# Side-chain swaps in a nanobody against a DUF1493 protein

The target is a DUF1493 family protein from Nevskiaceae, possibly a single domain of it: MLKELKDSALSLAFKAFLNEKFKDYGEVLDCEFDTTANRLSLHALLRGESAPVSAAVERYKIKRDVAGAYIVLHELSSSREWLTRLLNALFAGKRYAVPAAVGALL

The starting binder is a 117-residue nanobody: DVQLVESGGGVVQPGGSLRLSCVASGYTVSSGRMGWYRQAPGKEREKVAHILPDGFTTYADSAKGRFTISRDESKNTVYLQMNSLRPEDTAAYYCRAKGIYSTIAYWGQGTLVTVSS

Predicted complex (target, then binder):
């Protein structure tokens, strides 16, 4: 129960963050973390598309330094083969700063 | 009112199979995130599998290769096919629905799965 509340709060915060940061590219409709398995999944409507797509980070790591918290994405998947290849090419292995509110829940 | 009714639980020997069903009313199973969760005694409830509106599925590591989530839109039902069951799969299994654009999740009352010889 406490883990589920934390995962729900984290999911809401990260959804809001992605929607603010990437608003010109689309809208995240649904986002859910699993902080025990270090996974997340999302469902998004990309700008110019008529149907939403789904994607997941199959594994992530959290790193922290004096500047803040970072998420490192190790493997991504999605409901479309080309998108899976693109997501991995663009994001896999790279680290991204997360907002303090999100970092505090991770 | 959204209602989720699970069925298909029972007692099975290791290596056996069960299929769980979750019949939804007041909610279309393809309109949001549907999932199966489980809770063993003394443990936190954990995700087992999800299916998203476009049919995309995700699984916990413990379920990959053994469990399959699916849905039948004509019966407004979500399934969990569980194969190669092990004693550590013993738990109460819960169906969960969460709509797109919603922060509210709906839960079934659960169905008990016991894997023992």
């Amino acid at each position: 129960m406490l883990k589920e509340l934390k995962d729900s709060a984290l999911s809401l915060a990260f959804k809001a963050f992605l929607n603010e940061k990437f608003k010109d590219y689309g809208e995240v409709l649904d986002c859910e973390f699993d902080t025990t398995a270090n996974r997340l999944s999302l469902h998004a409507l990309l700008r110019g598309e008529s149907a939403p797509v789904s994607a997941a980070v199959e594994r992530y790591k959290i790193k922290r330094d004096v500047a803040g918290a970072y998420i490192v994405l190790h493997e991504l998947s999605s409901s479309r083969e080309w998108l899976t290849r693109l997501l991995n090419a663009l994001f896999a292995g790279k680290r991204y700063a997360v907002p303090a509110a999100v970092g505090a829940l991770l | 009112d959204v209602q989720l009714v699970e069925s298909g639980g029972g007692v099975v020997q290791p290596g056996g199979s069960l299929r769980l069903s979750c019949v939804a009313s007041g909610y279309t199973v393809s309109s949001g995130r549907m999932g199966w969760y489980r809770q063993a005694p003394g443990k936190e409830r954990e995700k087992v599998a999800h299916i998203l509106p476009d049919g995309f599925t995700t699984y916990a590591d413990s379920a990959k290769g053994r469990f399959t989530i699916s849905r039948d839109e004509s019966k407004n039902t979500v399934y969990l096919q569980m194969n190669s069951l092990r004693p550590e799969d013993t738990a109460a299994y819960y169906c969960r629905a969460k709509g797109i654009y919603s922060t509210i999740a709906y839960w079934g009352q659960g169905t008990l799965v016991t894997v023992s010889s």

The site lies mostly on the target's strands. One stretch carries the acidic E27, D30 and E32 alongside the hydrophobic L29. Another presents R39, S41 and H43, and small side chains form a patch at S54, A55, A56 and S77 to S79.

Residues are numbered sequentially along each chain, without an antibody numbering scheme. All structures and outcomes here are model predictions, so experiments might tell a different story. Each trial makes one swap in the current lead, initially the starting nanobody.

## Trial 1: K98A

With K98A in CDR3, predicted affinity falls sharply. The lysine forms a salt bridge with the target's D30 and lies against E32. Alanine has neither the charge nor the reach for this, which probably explains why the variant finds no reliable binding pose.

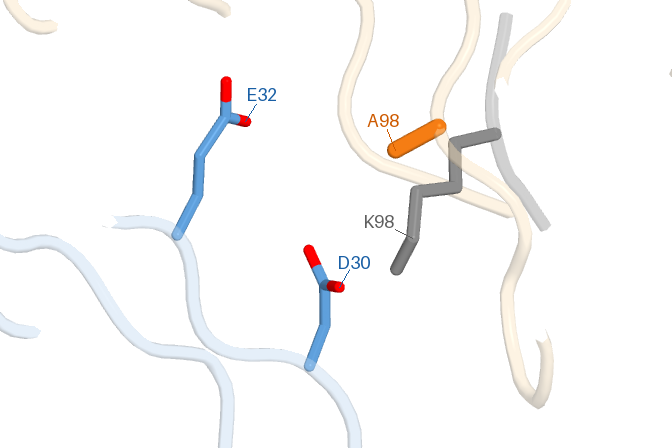
K98A beside the target's D30 and E32, with the old side chain gray, the new one orange and target residues blue. Here and below, any dashes link polar atoms that lie close in one sampled model; the discussion ignores those that don't recur across predictions.

## Trial 2: R33Y

The CDR1 swap R33Y comes out far behind in the prediction. Arginine pairs with the target's D30 and E32 and hydrogen-bonds to both the backbone and side chain of S41. Tyrosine can donate a hydrogen bond but cannot balance the acids, and the variant's placement is uncertain.

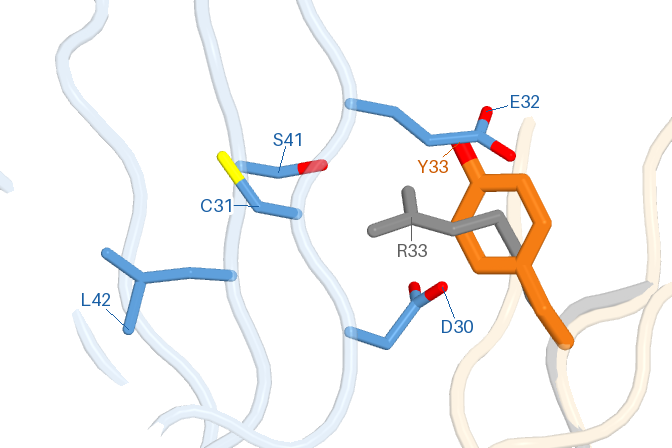
R33Y, laid onto the earlier design's pose, with the target's D30, E32 and S41.

## Trial 3: L52E

L52E, in CDR2, is predicted to bind much more weakly. Leucine rests against the target's H43 and S54, while the glutamate version yields no trustworthy complex. Burying a negative charge on this already acidic face is plausibly costly.

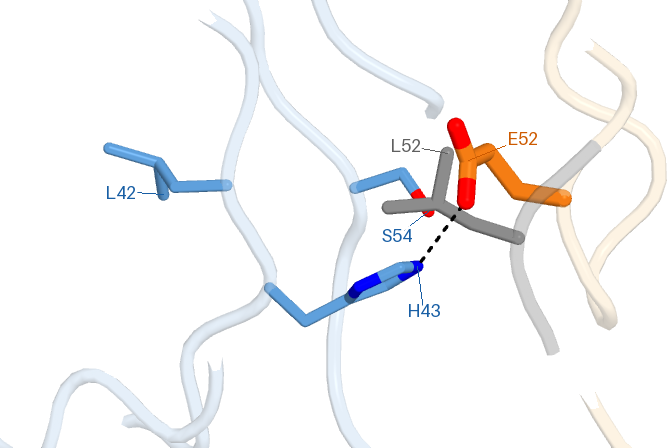
L52E near the target's L42, H43 and S54.

## Trial 4: F56L

Also in CDR2, F56L ranks lower. Phenylalanine spreads across the target's S54 to A56 and S77 to S79, whereas leucine reaches only S54, A55 and S78. The binder's D61 gains a salt bridge with the target's R59, but that apparently cannot make up for the reduced coverage.

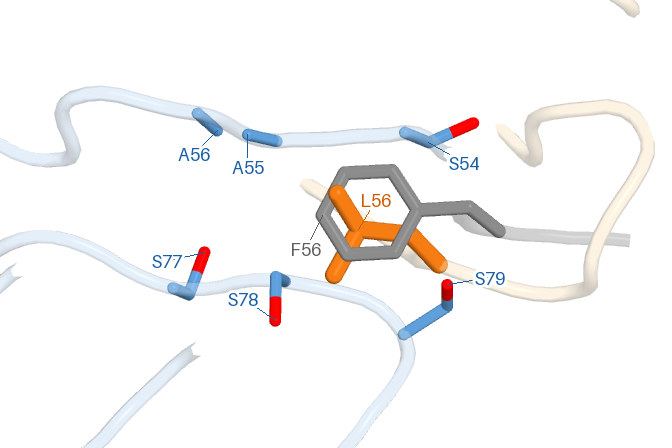
F56L over the target's S54 to A56 and S77 to S79.

## Trial 5: D54Q

D54Q is predicted to impair binding severely. This CDR2 aspartate sits against the target's H43 and hydrogen-bonds to S54, backbone included, and to S79. Glutamine is longer and neutral, so it likely fits these closely spaced donors poorly. No dependable pose emerges.

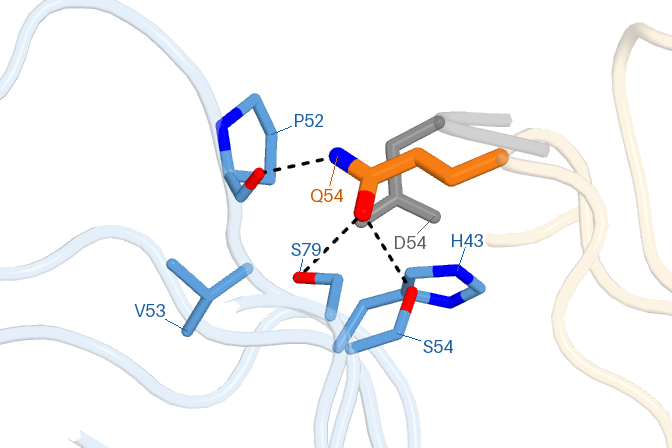
D54Q among the target's H43, S54 and S79.

## Trial 6: R33S

Predicted affinity drops steeply with R33S. Serine is polar, but seems too short to replace arginine's bonds to the target's D30, E32 and S41, and it brings no charge. As with tyrosine, the model cannot settle on a complex.

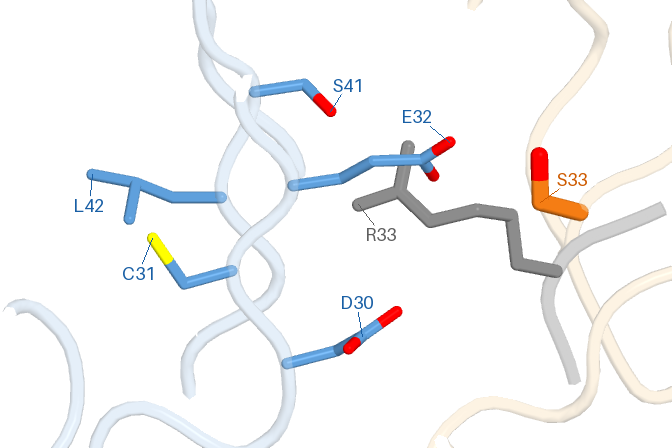
R33S facing the target's D30, E32 and S41.

## Trial 7: F56I

F56I ranks far lower. The ring's broad contact with the target's serine and alanine patch gives way to an uncertain pose. Isoleucine is hydrophobic too, but it branches next to the backbone, which may make it an even poorer stand-in than leucine.

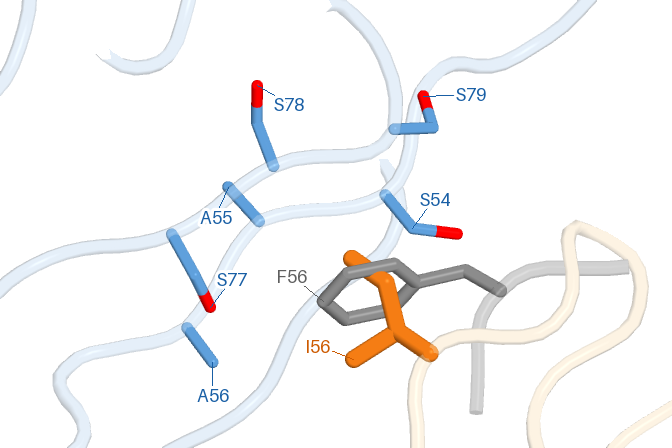
F56I at the target's S54 to A56 and S77 to S79.

## Trial 8: I100L

In CDR3, I100L comes out ahead in the prediction. Isoleucine touches the target's L29 and D30. Leucine keeps both and also reaches H43, although the binder's L52 loses touch with the target's S54. Moving the branch one carbon outward seems to suit this surface. The swap joins the current lead.

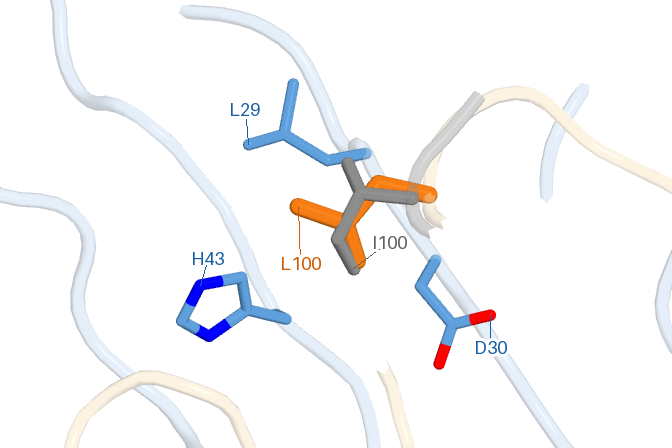
I100L with the target's L29, D30 and H43.

## Trial 9: F56A

The F56A variant is predicted to bind far more weakly. A methyl group cannot span the target's S54 to A56 and S77 to S79 as the ring does, and no convincing pose is found. Together with leucine and isoleucine, this suggests that the patch needs a broad, flat partner.

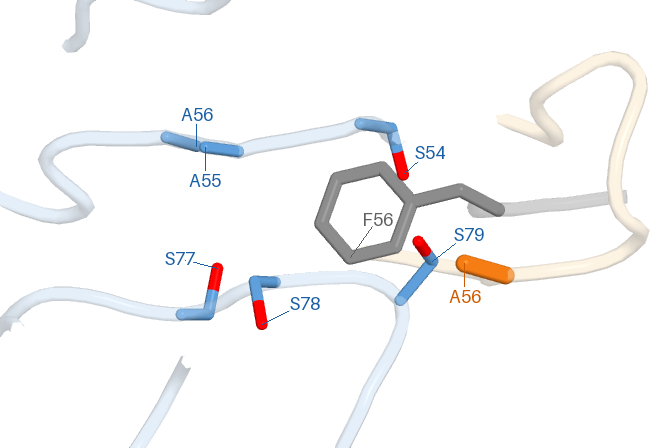
F56A opposite the target's S54 to A56 and S77 to S79.

## Trial 10: G99I

G99I leaves predicted affinity about the same. The CDR3 glycine only grazes the target's D30, and isoleucine makes no lasting contact. Nearby, the binder's K98 gains packing against D30, while R33 loses its salt bridge to E32 and L100 slips off L29. With no clear benefit, the current lead keeps glycine.

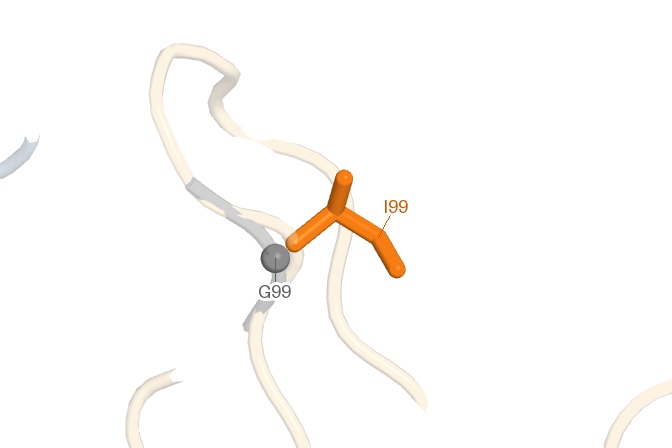
G99I, with no target residue close enough to draw.

## Trial 11: Y59G

Y59G, in CDR2, is predicted to improve binding. The position hydrogen-bonds to the target's R39 through its backbone, so glycine keeps that bond without the ring. The binder's K64 loses a salt bridge with the target's E58, and the contacts do not explain the gain. The current lead now carries I100L and Y59G.

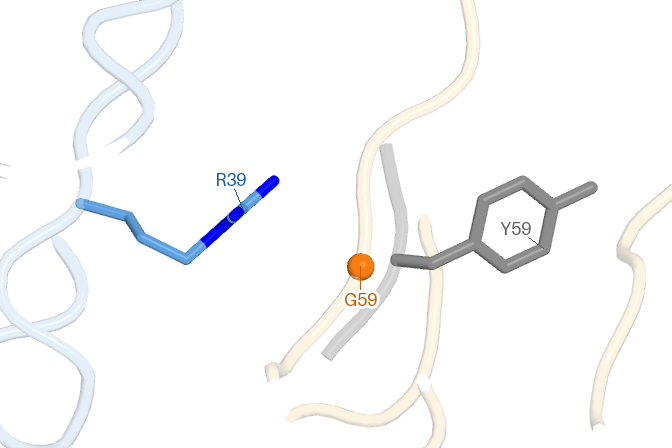
Y59G next to the target's R39.

## Trial 12: P53N

Back in CDR2, P53N comes out far behind in the prediction. Proline packs against the target's H43, and asparagine hydrogen-bonds to it instead. Meanwhile the binder's D54, K98 and L100 lose their packing against H43, E32 and D30, respectively. Proline's rigidity may hold the loop in a shape that matters more than new hydrogen bonds.

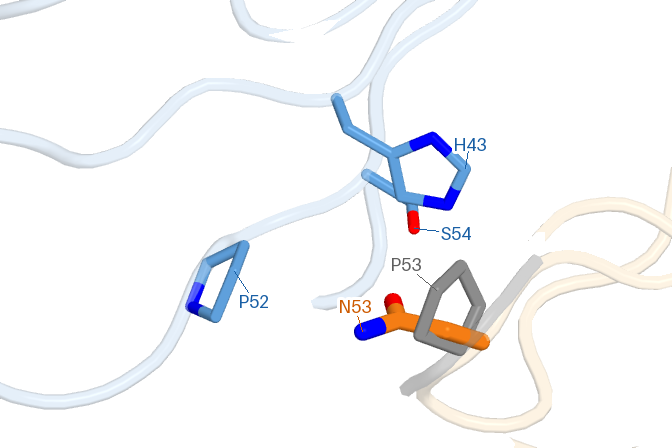
P53N near the target's H43, P52 and S54.

## Trial 13: R33F

R33F is predicted to impair binding heavily. Phenylalanine lies against the target's D30, C31 and E32, but offers none of arginine's salt bridges or hydrogen bonds. The binder's H50 picks up a bond to S41, while K98 loses its hold on E32 and Y101 its backbone bond to L29. All the replacements tried at 33 remove the positive charge, the likeliest common cause.

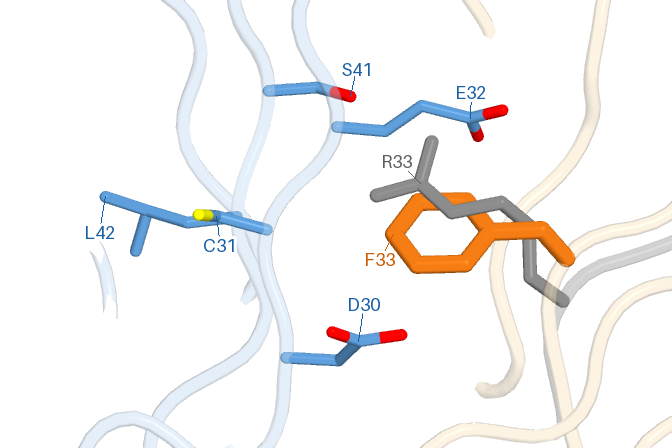
R33F against the target's D30, C31 and E32.

## Trial 14: K98N

The K98N design ranks much lower. In the current lead, lysine forms salt bridges with both D30 and E32 of the target. Asparagine, like alanine, leaves the pose unresolved, suggesting that polarity cannot substitute for a long, positive side chain.

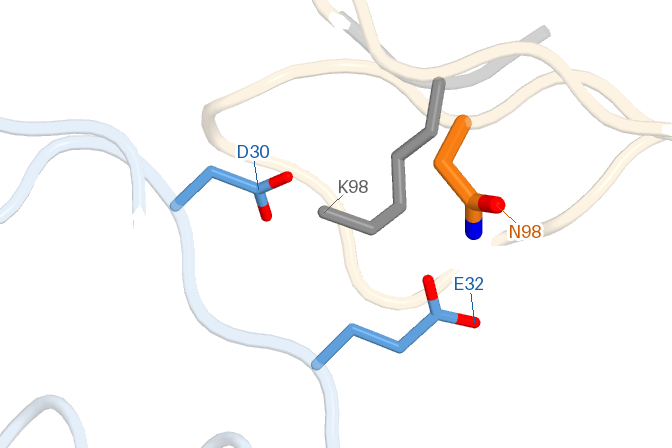
K98N beside the target's D30 and E32.

## Trial 15: L52M

With L52M, predicted affinity falls a long way. Methionine occupies leucine's place against the target's H43 and S54, so its own contacts do not explain the drop. Elsewhere the binder's H50 and T58 gain hydrogen bonds, but R33 loses its bond to the S41 backbone, K47 leaves D34 and D54 leaves H43. Leucine's compact shape may help seat these partners, something neither methionine nor glutamate would reproduce.

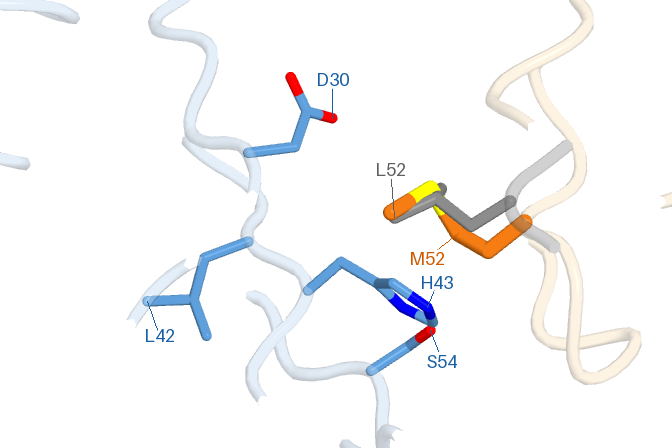
L52M with the target's D30, H43 and S54.

## Trial 16: Y101R

In CDR3, Y101R is predicted to bind more tightly. Tyrosine packs against the target's L29 and shares a backbone hydrogen bond with it. Arginine preserves both and adds a salt bridge with E27, the probable source of the gain, even though the binder's L52 loses contact with H43. The swap is carried forward.

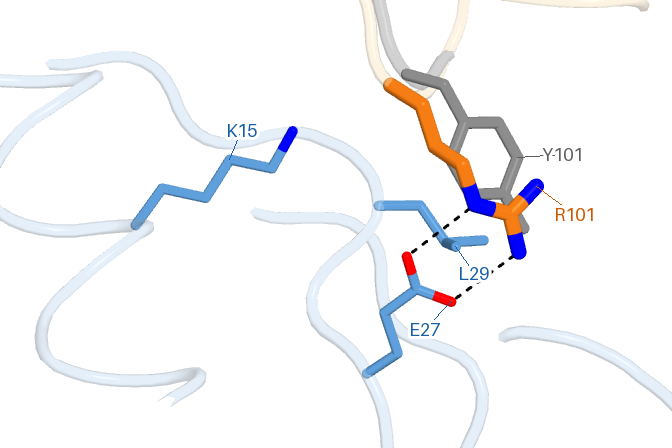
Y101R near the target's K15, E27 and L29.

## The resulting design

The best design combines Y59G, I100L and Y101R. It comes out far ahead of the start in the prediction, with a confidently modelled interface.

Its sequence is: DVQLVESGGGVVQPGGSLRLSCVASGYTVSSGRMGWYRQAPGKEREKVAHILPDGFTTGADSAKGRFTISRDESKNTVYLQMNSLRPEDTAAYYCRAKGLRSTIAYWGQGTLVTVSS

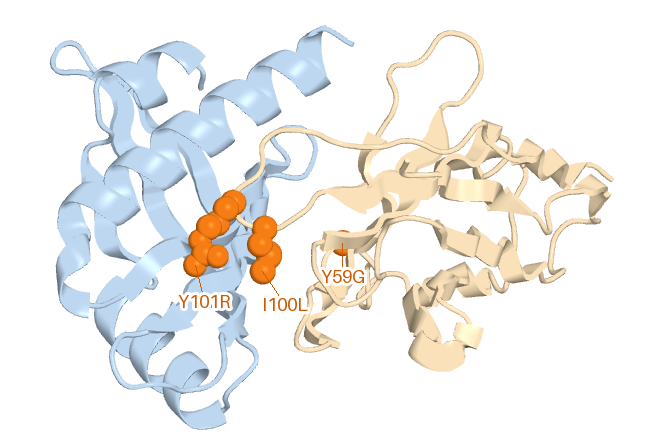
The final complex, with the target pale blue, the binder pale orange and the side chains changed from the start as orange spheres.

## What this target wants from a binder

The predictions favor long, positive side chains along the target's acidic strand. The binder's R33 and K98 meet D30 and E32, and R101 extends the pairing to E27. R96 and the framework's K47 also pair with E32, while R45 meets E4 and D61 meets R39, though these positions are untested.

Around the target's H43 and the serine-rich patch, the predictions favor precise shapes: rigid proline at binder position 53, short aspartate at 54 and an aromatic ring at 56. Leucine is preferred at 100, against the target's L29 and H43, and at 52, despite making no steady contact in the final model. Position 59 does better as glycine than tyrosine, and 99 tolerates added bulk without benefit.

The swaps to avoid, by these predictions, are those that neutralize 33 or 98, shrink the ring at 56, or disturb 52 to 54, even with a replacement as similar as methionine for leucine.